Reading a Designed Minibinder Against a Bacterial Acetyltransferase, One Variant at a Time

Target, an N-acetyltransferase domain-containing protein from an unclassified Pseudoalteromonas: MNLIYYKKTMKLIYKKIPPNDYLNYRSLRLESLKLNPEAFESDYEEALTEPQLHFEKIIKKDDASKFVTGAYFEGELVGICAFVDYNNHDVISAGTLIQMYVTPKFRGNNICFNLIDTVTHYVLNIPHIDKIMLEVKETNHSAVKVYKKMDFNFLASDSMSNTLIMIKNIFVDHLYSN
Starting binder, a 68-residue minibinder: SLLEEAIREFPENKNLSPGEALELLEEAAEVLDDASDSSLSAETRERLKKLVEFVARVIRKEIRKYNR

The predicted pose of the binder on its target:
């Protein structure tokens, strides 16, 4: 019985993708554009021809306000979520989650939840950010359910694209949250 | 309030920073979610819906700017 229990418990490591792992990011990002083209604005064929994707450069620079969080299983990158801080001197207190993807083999293992939790951990160290936003198709009921479970709430919809904008408030000190 | 000013000036004034757009969406979401808010005329409610659609597009454009 212990063997069966251990085989069903996956050990995943969640962290910012380190600068030297930018090519594994490239591979998983390209997979996402190929397998889920409806979920992303970027085009697979166009991205494939780029010598270096925009977020490969971001990973290499190790930027604090723009980064990619990865989910690793036995050293293999199996999920990604990028964060972008909008601060451009207009004093925007929000950033956004983009490029959320989990490779099909690893879906159903709470990886989306843990990627977002990991992003939140890093964002707490960005002093002017108190909100995280995302965009999701309204017909993606499973993703919307995960985001609601993670305290993302409806903010707006765009009827032209059938997308929802959802927002999560970031509390600076969890001692205030009972 | 920022929302009251925006409703009054829309569609004639469409100058919004991303920060103002976010603030407007948060305020408007509270007003539109409140089913008991009978203080809004049908005309004002329709103006508010159109304003929210415009503001959502401003936010989406900003989000999409970095998704390349």
């Amino acid at each position: 019985m212990n063997l069966i229990y251990y085989k069903k418990t996956m050990k995943l490591i969640y962290k910012k993708i380190p600068p030297n792992d930018y090519l594994n990011y490239r591979s998983l990002r390209l997979e996402s554009l190929k397998l889920n083209p409806e979920a992303f604005e970027s085009d697979y064929e166009e991205a494939l021809t780029e010598p270096q994707l925009h977020f490969e450069k971001i990973i290499k620079k190790d930027d604090a306000s723009k980064f990619v969080t990865g989910a690793y299983f036995e050293g293999e990158l199996v999920g990604i979520c990028a964060f972008v801080d909008y601060n451009n001197h207009d004093v925007i207190s929000a950033g956004t989650l983009i490029q959320m993807y989990v490779t099909p083999k690893f879906r159903g293992n709470n990886i989306c939840f843990n990627l977002i939790d990991t992003v939140t951990h890093y964002v707490l160290n960005i002093p002017h950010i108190d909100k995280i936003m995302l965009e999701v198709k309204e017909t993606n009921h499973s993703a919307v359910k995960v985001y609601k479970k993670m305290d993302f709430n409806f903010l707006a919809s765009d009827s032209m694209s059938n997308t929802l904008i959802m927002i999560k408030n970031i509390f600076v000190d969890h001692l205030y949250s009972n | 309030s920022l929302l009251e000013e925006a409703i009054r000036e829309f569609p004639e004034n469409k100058n919004l920073s991303p920060g103002e757009a976010l603030e407007l969406l948060e305020e408007a979401a509270e007003v539109l979610d409140d089913a008991s808010d009978s203080s809004l005329s049908a005309e004002t409610r329709e103006r508010l819906k159109k304003l929210v659609e415009f503001v959502a597009r401003v936010i989406r454009k900003e989000i999409r700017k970095y998704n390349r």

Let's look at the site first. Much of it is β-strand. The target offers nonpolar side chains there, such as M133, L134, L155 and I165, and acids such as E135 and D158. Loops add E41, Y86, V91, I92 and S159. So a binder meets greasy surface and negative charge close together.

Every structure and outcome here is computed by a prediction model; nothing has been tested in the lab. Each variant is built on the best design so far and replaces it only if predicted to be better. The model settles on no pose for the starting binder, so its contacts can't be read.

1. The first variant is L22Q + I63H. L22 sits in the binder's helix 2 and I63 in helix 3, and neither has a readable contact. Predicted affinity class for L22Q + I63H: unaltered. The starting binder stays the best design so far. Q22 and H63 have no dependable placement either, so the contacts can't tell us why two polar replacements make no difference.

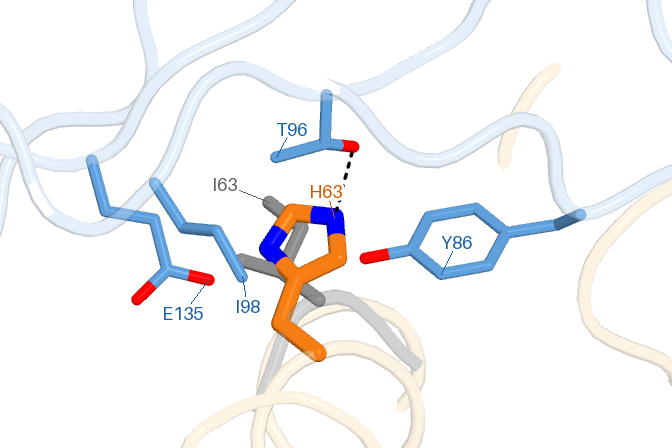
I63H on the binder, with the old side chain in gray, the new one in orange and target residues Y86, T96, I98 and E135 in blue. Dashes in these pictures mark polar contacts in a single prediction; some don't hold up in repeat predictions, and the text doesn't count them.

2. Next is G19M + E26P + Y66V. G19 and E26 are in helix 2, Y66 in helix 3, all still without a settled position. Against the best design so far, this variant is predicted to be a poorer binder, and it is dropped. Again there is no pose to read. One possible reason is E26P, since proline tends to disrupt helices, but the three substitutions aren't separated.

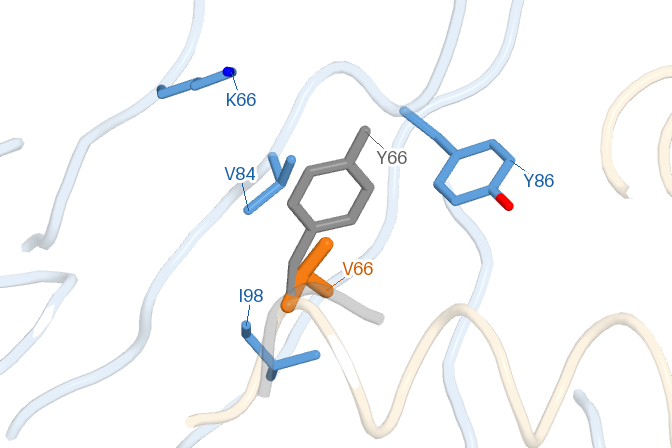
Y66V on the binder, shown with target residues K66, V84, Y86 and I98.

3. Here we have L32R + I63M, one substitution in helix 2 and one in helix 3, again starting from unplaced residues. Entry for the L32R + I63M variant; predicted verdict: improved binder. It becomes the best design so far, and now there are contacts to read. The R32 side chain hydrogen-bonds to the backbone of target F154 and L155 and rests against F154. M63 lies against target M133, L134, E135 and I165. Methionine's long nonpolar chain probably suits that largely greasy patch, though the pair shares the credit.

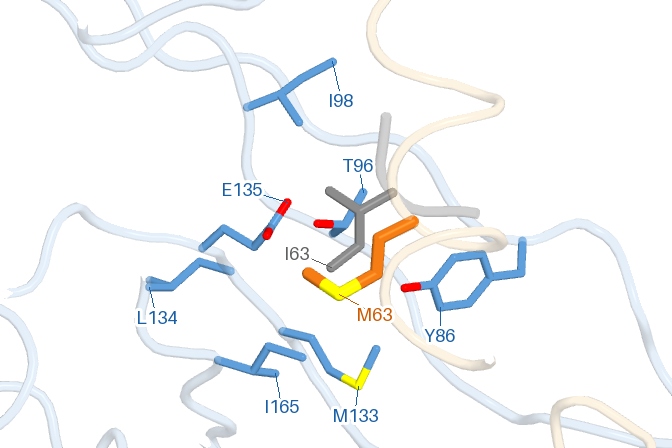
I63M on the binder, shown with target residues including Y86, M133, L134, E135 and I165.

4. This variant is G19H + R68M. G19, in helix 2, only grazes target V91 and I92. R68, in the loop at the chain's end, makes slight contact with S42 and H54. Carrying G19H + R68M, the binder is predicted to form an interaction that matches that of the best design so far, which stays in place. H19 grazes the same two residues. M68 contacts H54 more fully, and its backbone hydrogen-bonds to target Q99. The model gives these additions no visible value.

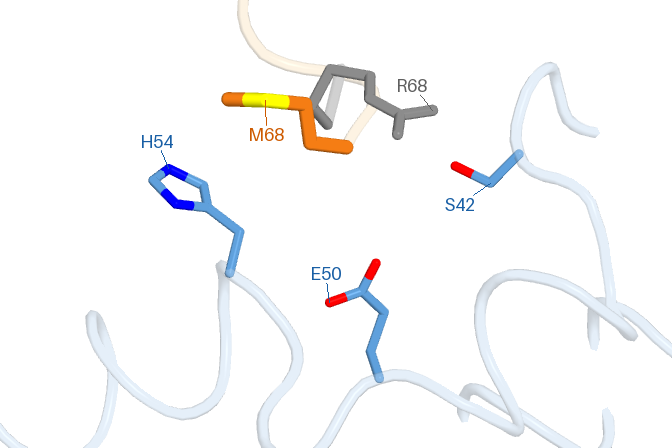
R68M on the binder, shown with target residues S42, E50 and H54.

5. Now R64Y + Y66H, both in helix 3. R64 contacts target E41 and forms salt bridges with E41 and E135. Y66 lies against V84 and Y86, and its side chain hydrogen-bonds to the backbone of Y86. Predicted affinity class for R64Y + Y66H: compromised. The variant is dropped. Y64 still touches E41 but has no charge to pair with the acids. H66 keeps its neighbors without the hydrogen bond. The lost positive charge is a likely contributor, but the two changes arrive together.

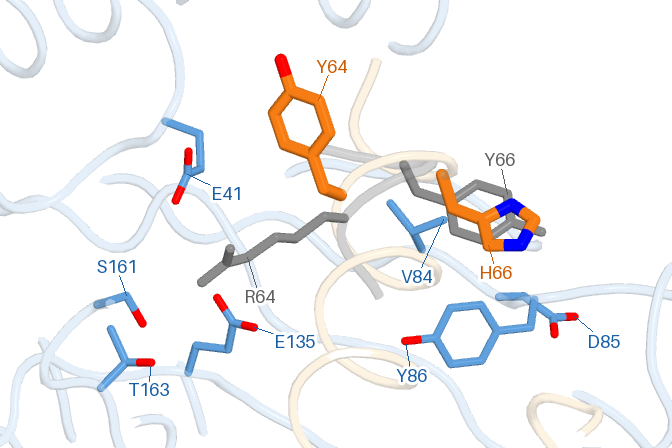
R64Y and Y66H on the binder, shown with target residues including E41, V84, Y86 and E135.

6. The variant is E62F + N67A. E62, in helix 3, rests on target Y86; N67, in the end loop, rests on I98. Against the best design so far, E62F + N67A is predicted to make a better binder, and it is carried forward. F62 reaches Y86, N88 and I92, while A67 makes only faint contacts. Elsewhere, binder R60 picks up target T163. A plausible reason is that a large aromatic side chain suits Y86 and I92 better than a charged one, though N67A came along too.

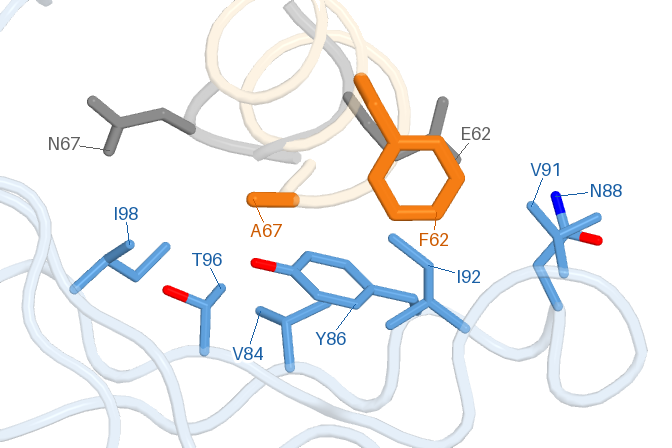
E62F and N67A on the binder, shown with target residues including Y86, N88, I92 and I98.

7. Three helix 3 substitutions come next: R57H + F62D + M63I. R57 touches target M160, F62 covers Y86, N88 and I92, and M63 meets Y86, M133, L134 and E135. Entry for the R57H + F62D + M63I variant; predicted verdict: impaired binder, by a large margin. It is dropped. H57 holds no steady contact, D62 keeps only Y86, and I63 touches Y86 and T96 but loses the strand residues. The likely theme is lost nonpolar contact, with no way to divide the blame.

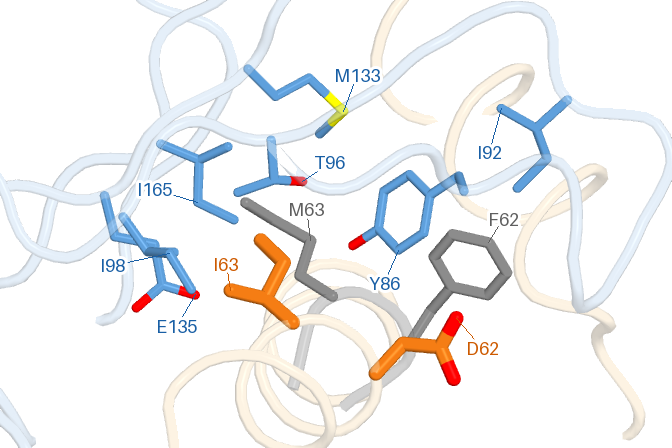
F62D and M63I on the binder, shown with target residues including Y86, I92, M133 and E135.

8. Y66H returns, this time alone. Y66 now lies against target Y86 and hydrogen-bonds to N88. Carrying Y66H, the binder is predicted to form an interaction stronger than that of the best design so far, so H66 is kept. It rests on Y86 and H89, and the bond to N88 is gone. The contacts don't clearly explain the gain. The result does suggest that Y66H need not have caused the earlier loss beside R64Y, although the surroundings have since changed.

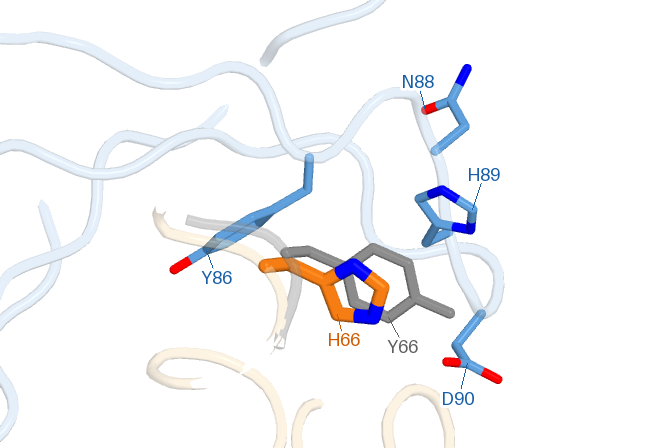
Y66H on the binder, shown with target residues Y86, N88, H89 and D90.

9. The variant is A56P + R57Y + R64W, all in helix 3. A56 grazes target A156, S157 and I165; R57 grazes D158 and M160; R64 contacts E41 and forms a salt bridge with it. Predicted affinity class for A56P + R57Y + R64W: badly compromised. It is dropped, and the model no longer settles on a pose. Proline within a helix is a likely culprit, but losing the charge at 64 could matter as well.

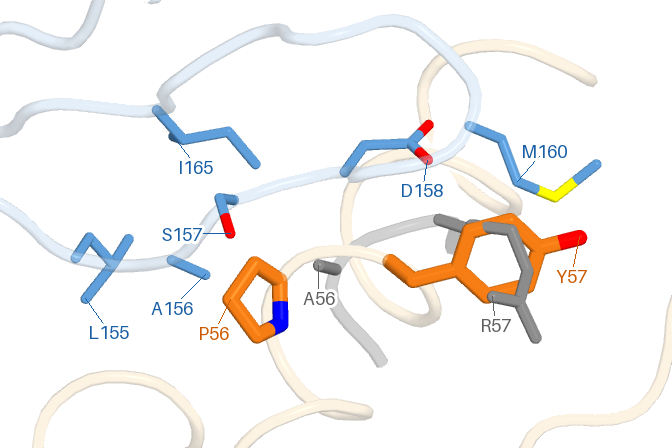
A56P and R57Y laid onto the earlier design's pose, shown with target residues including S157, D158, M160 and I165.

10. Here is G19A + R32K + R64A. In helix 2, G19 grazes target D90 and I92, and R32 rests on F154. In helix 3, R64 holds its salt bridge with E41. Against the best design so far, this variant is predicted to be a far poorer binder, and it is dropped. A19 still only grazes the target, K32 thins out against F154, and A64 has no steady contact. The missing charge opposite E41 is the clearest loss, though not an isolated one.

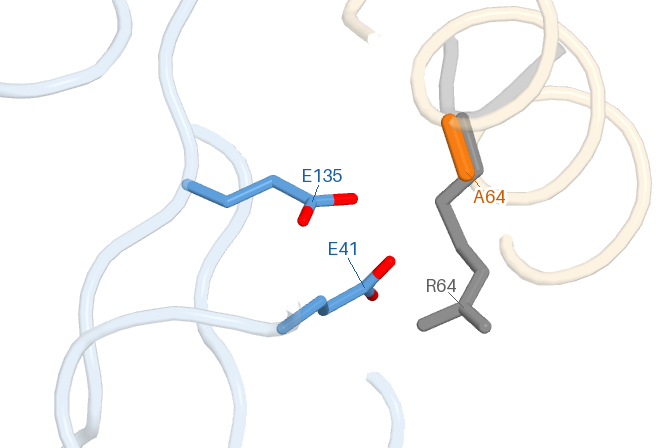
R64A on the binder, shown with target residues E41 and E135.

11. K50A stands alone. K50 is in helix 3 and has no steady target contact. Entry for the K50A variant; predicted verdict: equivalent binder. The best design so far stays. A50 touches nothing steadily either, which fits a position away from the interface.

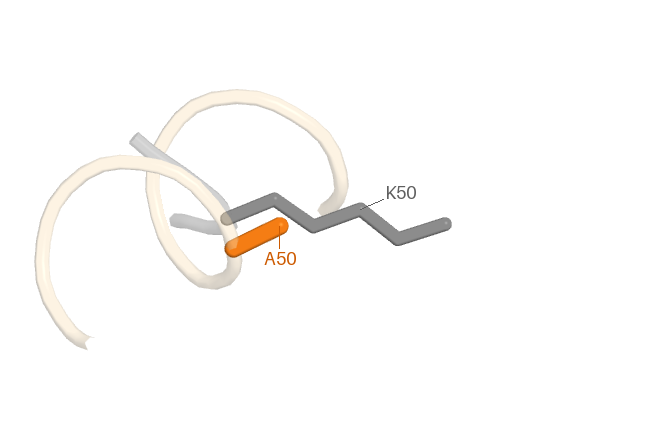
K50A on the binder, with no target residue close enough to be drawn.

12. Now three helix 2 substitutions, G19A + L22F + L25A. G19 grazes target D90 and I92, L22 lies on I92, and L25 lies on L155 and A156. Carrying them, the binder is predicted to form an interaction stronger than that of the best design so far, and all three are kept. F22 spans V91, I92, M133 and L155. A25 keeps L155, and A19 still grazes. Elsewhere, binder A29 meets F154, A56 meets D158 and E53 hydrogen-bonds to S159. The broader nonpolar contact of F22 is a likely reason, but the gain belongs to the set.

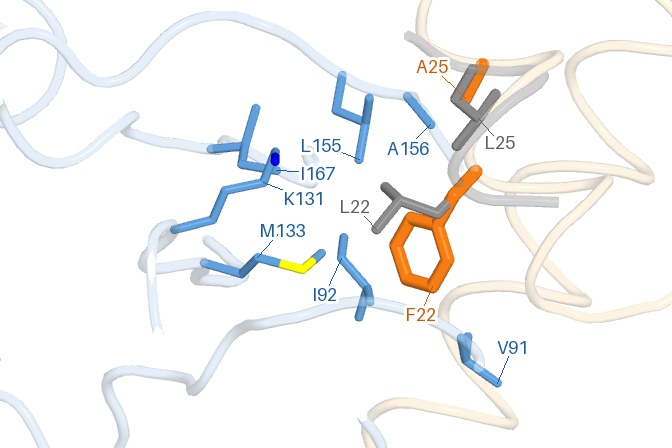
L22F and L25A on the binder, shown with target residues including V91, I92, M133 and L155.

13. The variant is A29V + A35G + S38A. A29, in helix 2, rests on target F154. A35 and S38 are in a loop without steady contacts. Predicted affinity class for A29V + A35G + S38A: improved. All three are carried forward. V29 now covers L155 as well as F154, while G35 and A38 remain clear of the target. Valine's extra nonpolar bulk may help, but the loop changes can't be ruled out.

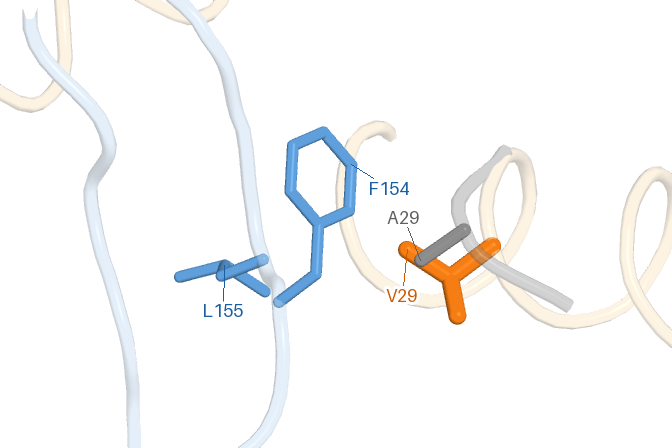
A29V on the binder, shown with target residues F154 and L155.

14. Next, F22L + M63R + R64K. F22, in helix 2, covers target V91, I92, M133 and L155. In helix 3, M63 covers Y86, M133, L134, E135 and I165, and R64 forms salt bridges with E41 and E135. Against the best design so far, this variant is predicted to be a far poorer binder. It is dropped, and the settled pose disappears. R63 would place a charge among mostly nonpolar neighbors, a likely problem, though the three substitutions remain entangled.

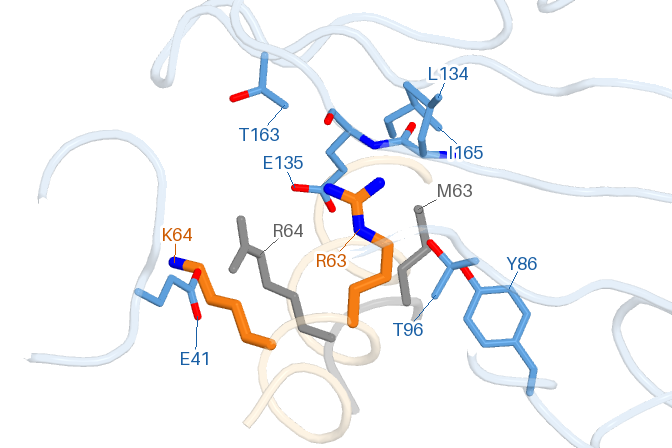
M63R and R64K laid onto the earlier design's pose, shown with target residues including E41, L134, E135 and I165.

15. Helix 2 again, with A19F + F22L + V29A. A19 rests on target V91, F22 on V91, I92, M133 and L155, and V29 on F154 and L155. Entry for the A19F + F22L + V29A variant; predicted verdict: impaired binder. It is dropped. F19 still meets only V91. L22 touches I92, K131 and L155 but loses V91 and M133, and A29 merely grazes its old partners. Reduced nonpolar contact at 22 and 29 probably outweighs the added ring at 19.

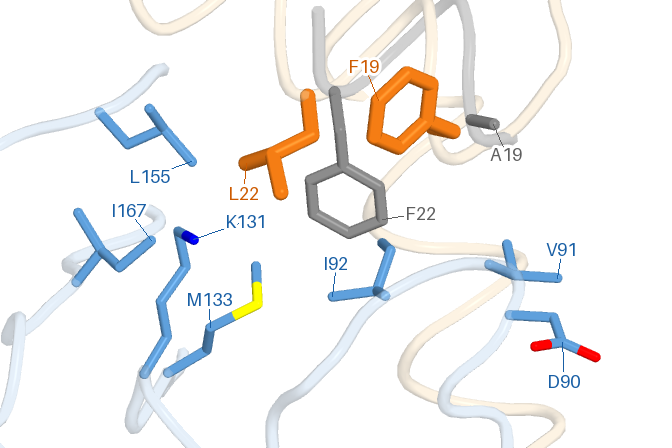
A19F and F22L on the binder, shown with target residues including V91, I92, M133 and L155.

16. I59L is a single substitution in helix 3, where I59 lies against target I165. Carrying I59L, the binder is predicted to form an interaction that matches that of the best design so far, which stays. L59 keeps I165. Binder F22 shifts, gaining K131 and I167 and losing V91. Isoleucine and leucine are similar in size and both nonpolar, which probably explains the tie.

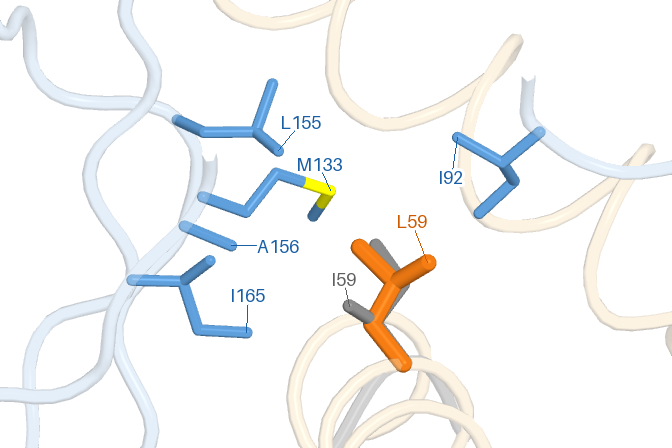
I59L on the binder, shown with target residues including I92, M133, L155 and I165.

The overall best is therefore the A29V + A35G + S38A variant, predicted to be far better than the starting binder: SLLEEAIREFPENKNLSPAEAFELAEEAVEVRDDGSDASLSAETRERLKKLVEFVARVIRKFMRKHAR

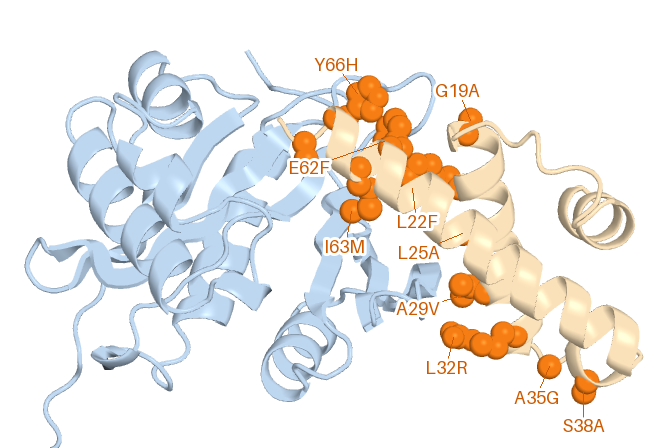
The whole final complex, with the target in pale blue, the binder in pale orange and the side chains that differ from the start as orange spheres.

So what does this target want from a binder? The predictions favor nonpolar side chains from two helices: phenylalanine at 22 for V91, I92, M133 and L155; valine at 29 for F154 and L155; phenylalanine at 62 for Y86 and I92; methionine at 63 for M133, L134 and I165. These choices rest on combined substitutions, so each is a lean, not a proof.

Around them, positive charge meets the target's acids. R64 pairs with E41 and E135, and every replacement tried there lost, always in company. R60 pairs with E135 and D158 but was never varied. R32 favors F154. E53 hydrogen-bonds to S159, yet sits near the like-charged D158, so it is worth a closer look.

Histidine at 66 is favored on its own, for reasons the contacts leave open. Positions 50 and 59 tolerated the single changes tried. What to avoid, on these predictions, is proline within the helices, an acid at 62, a charge at 63 and the loss of arginine at 64.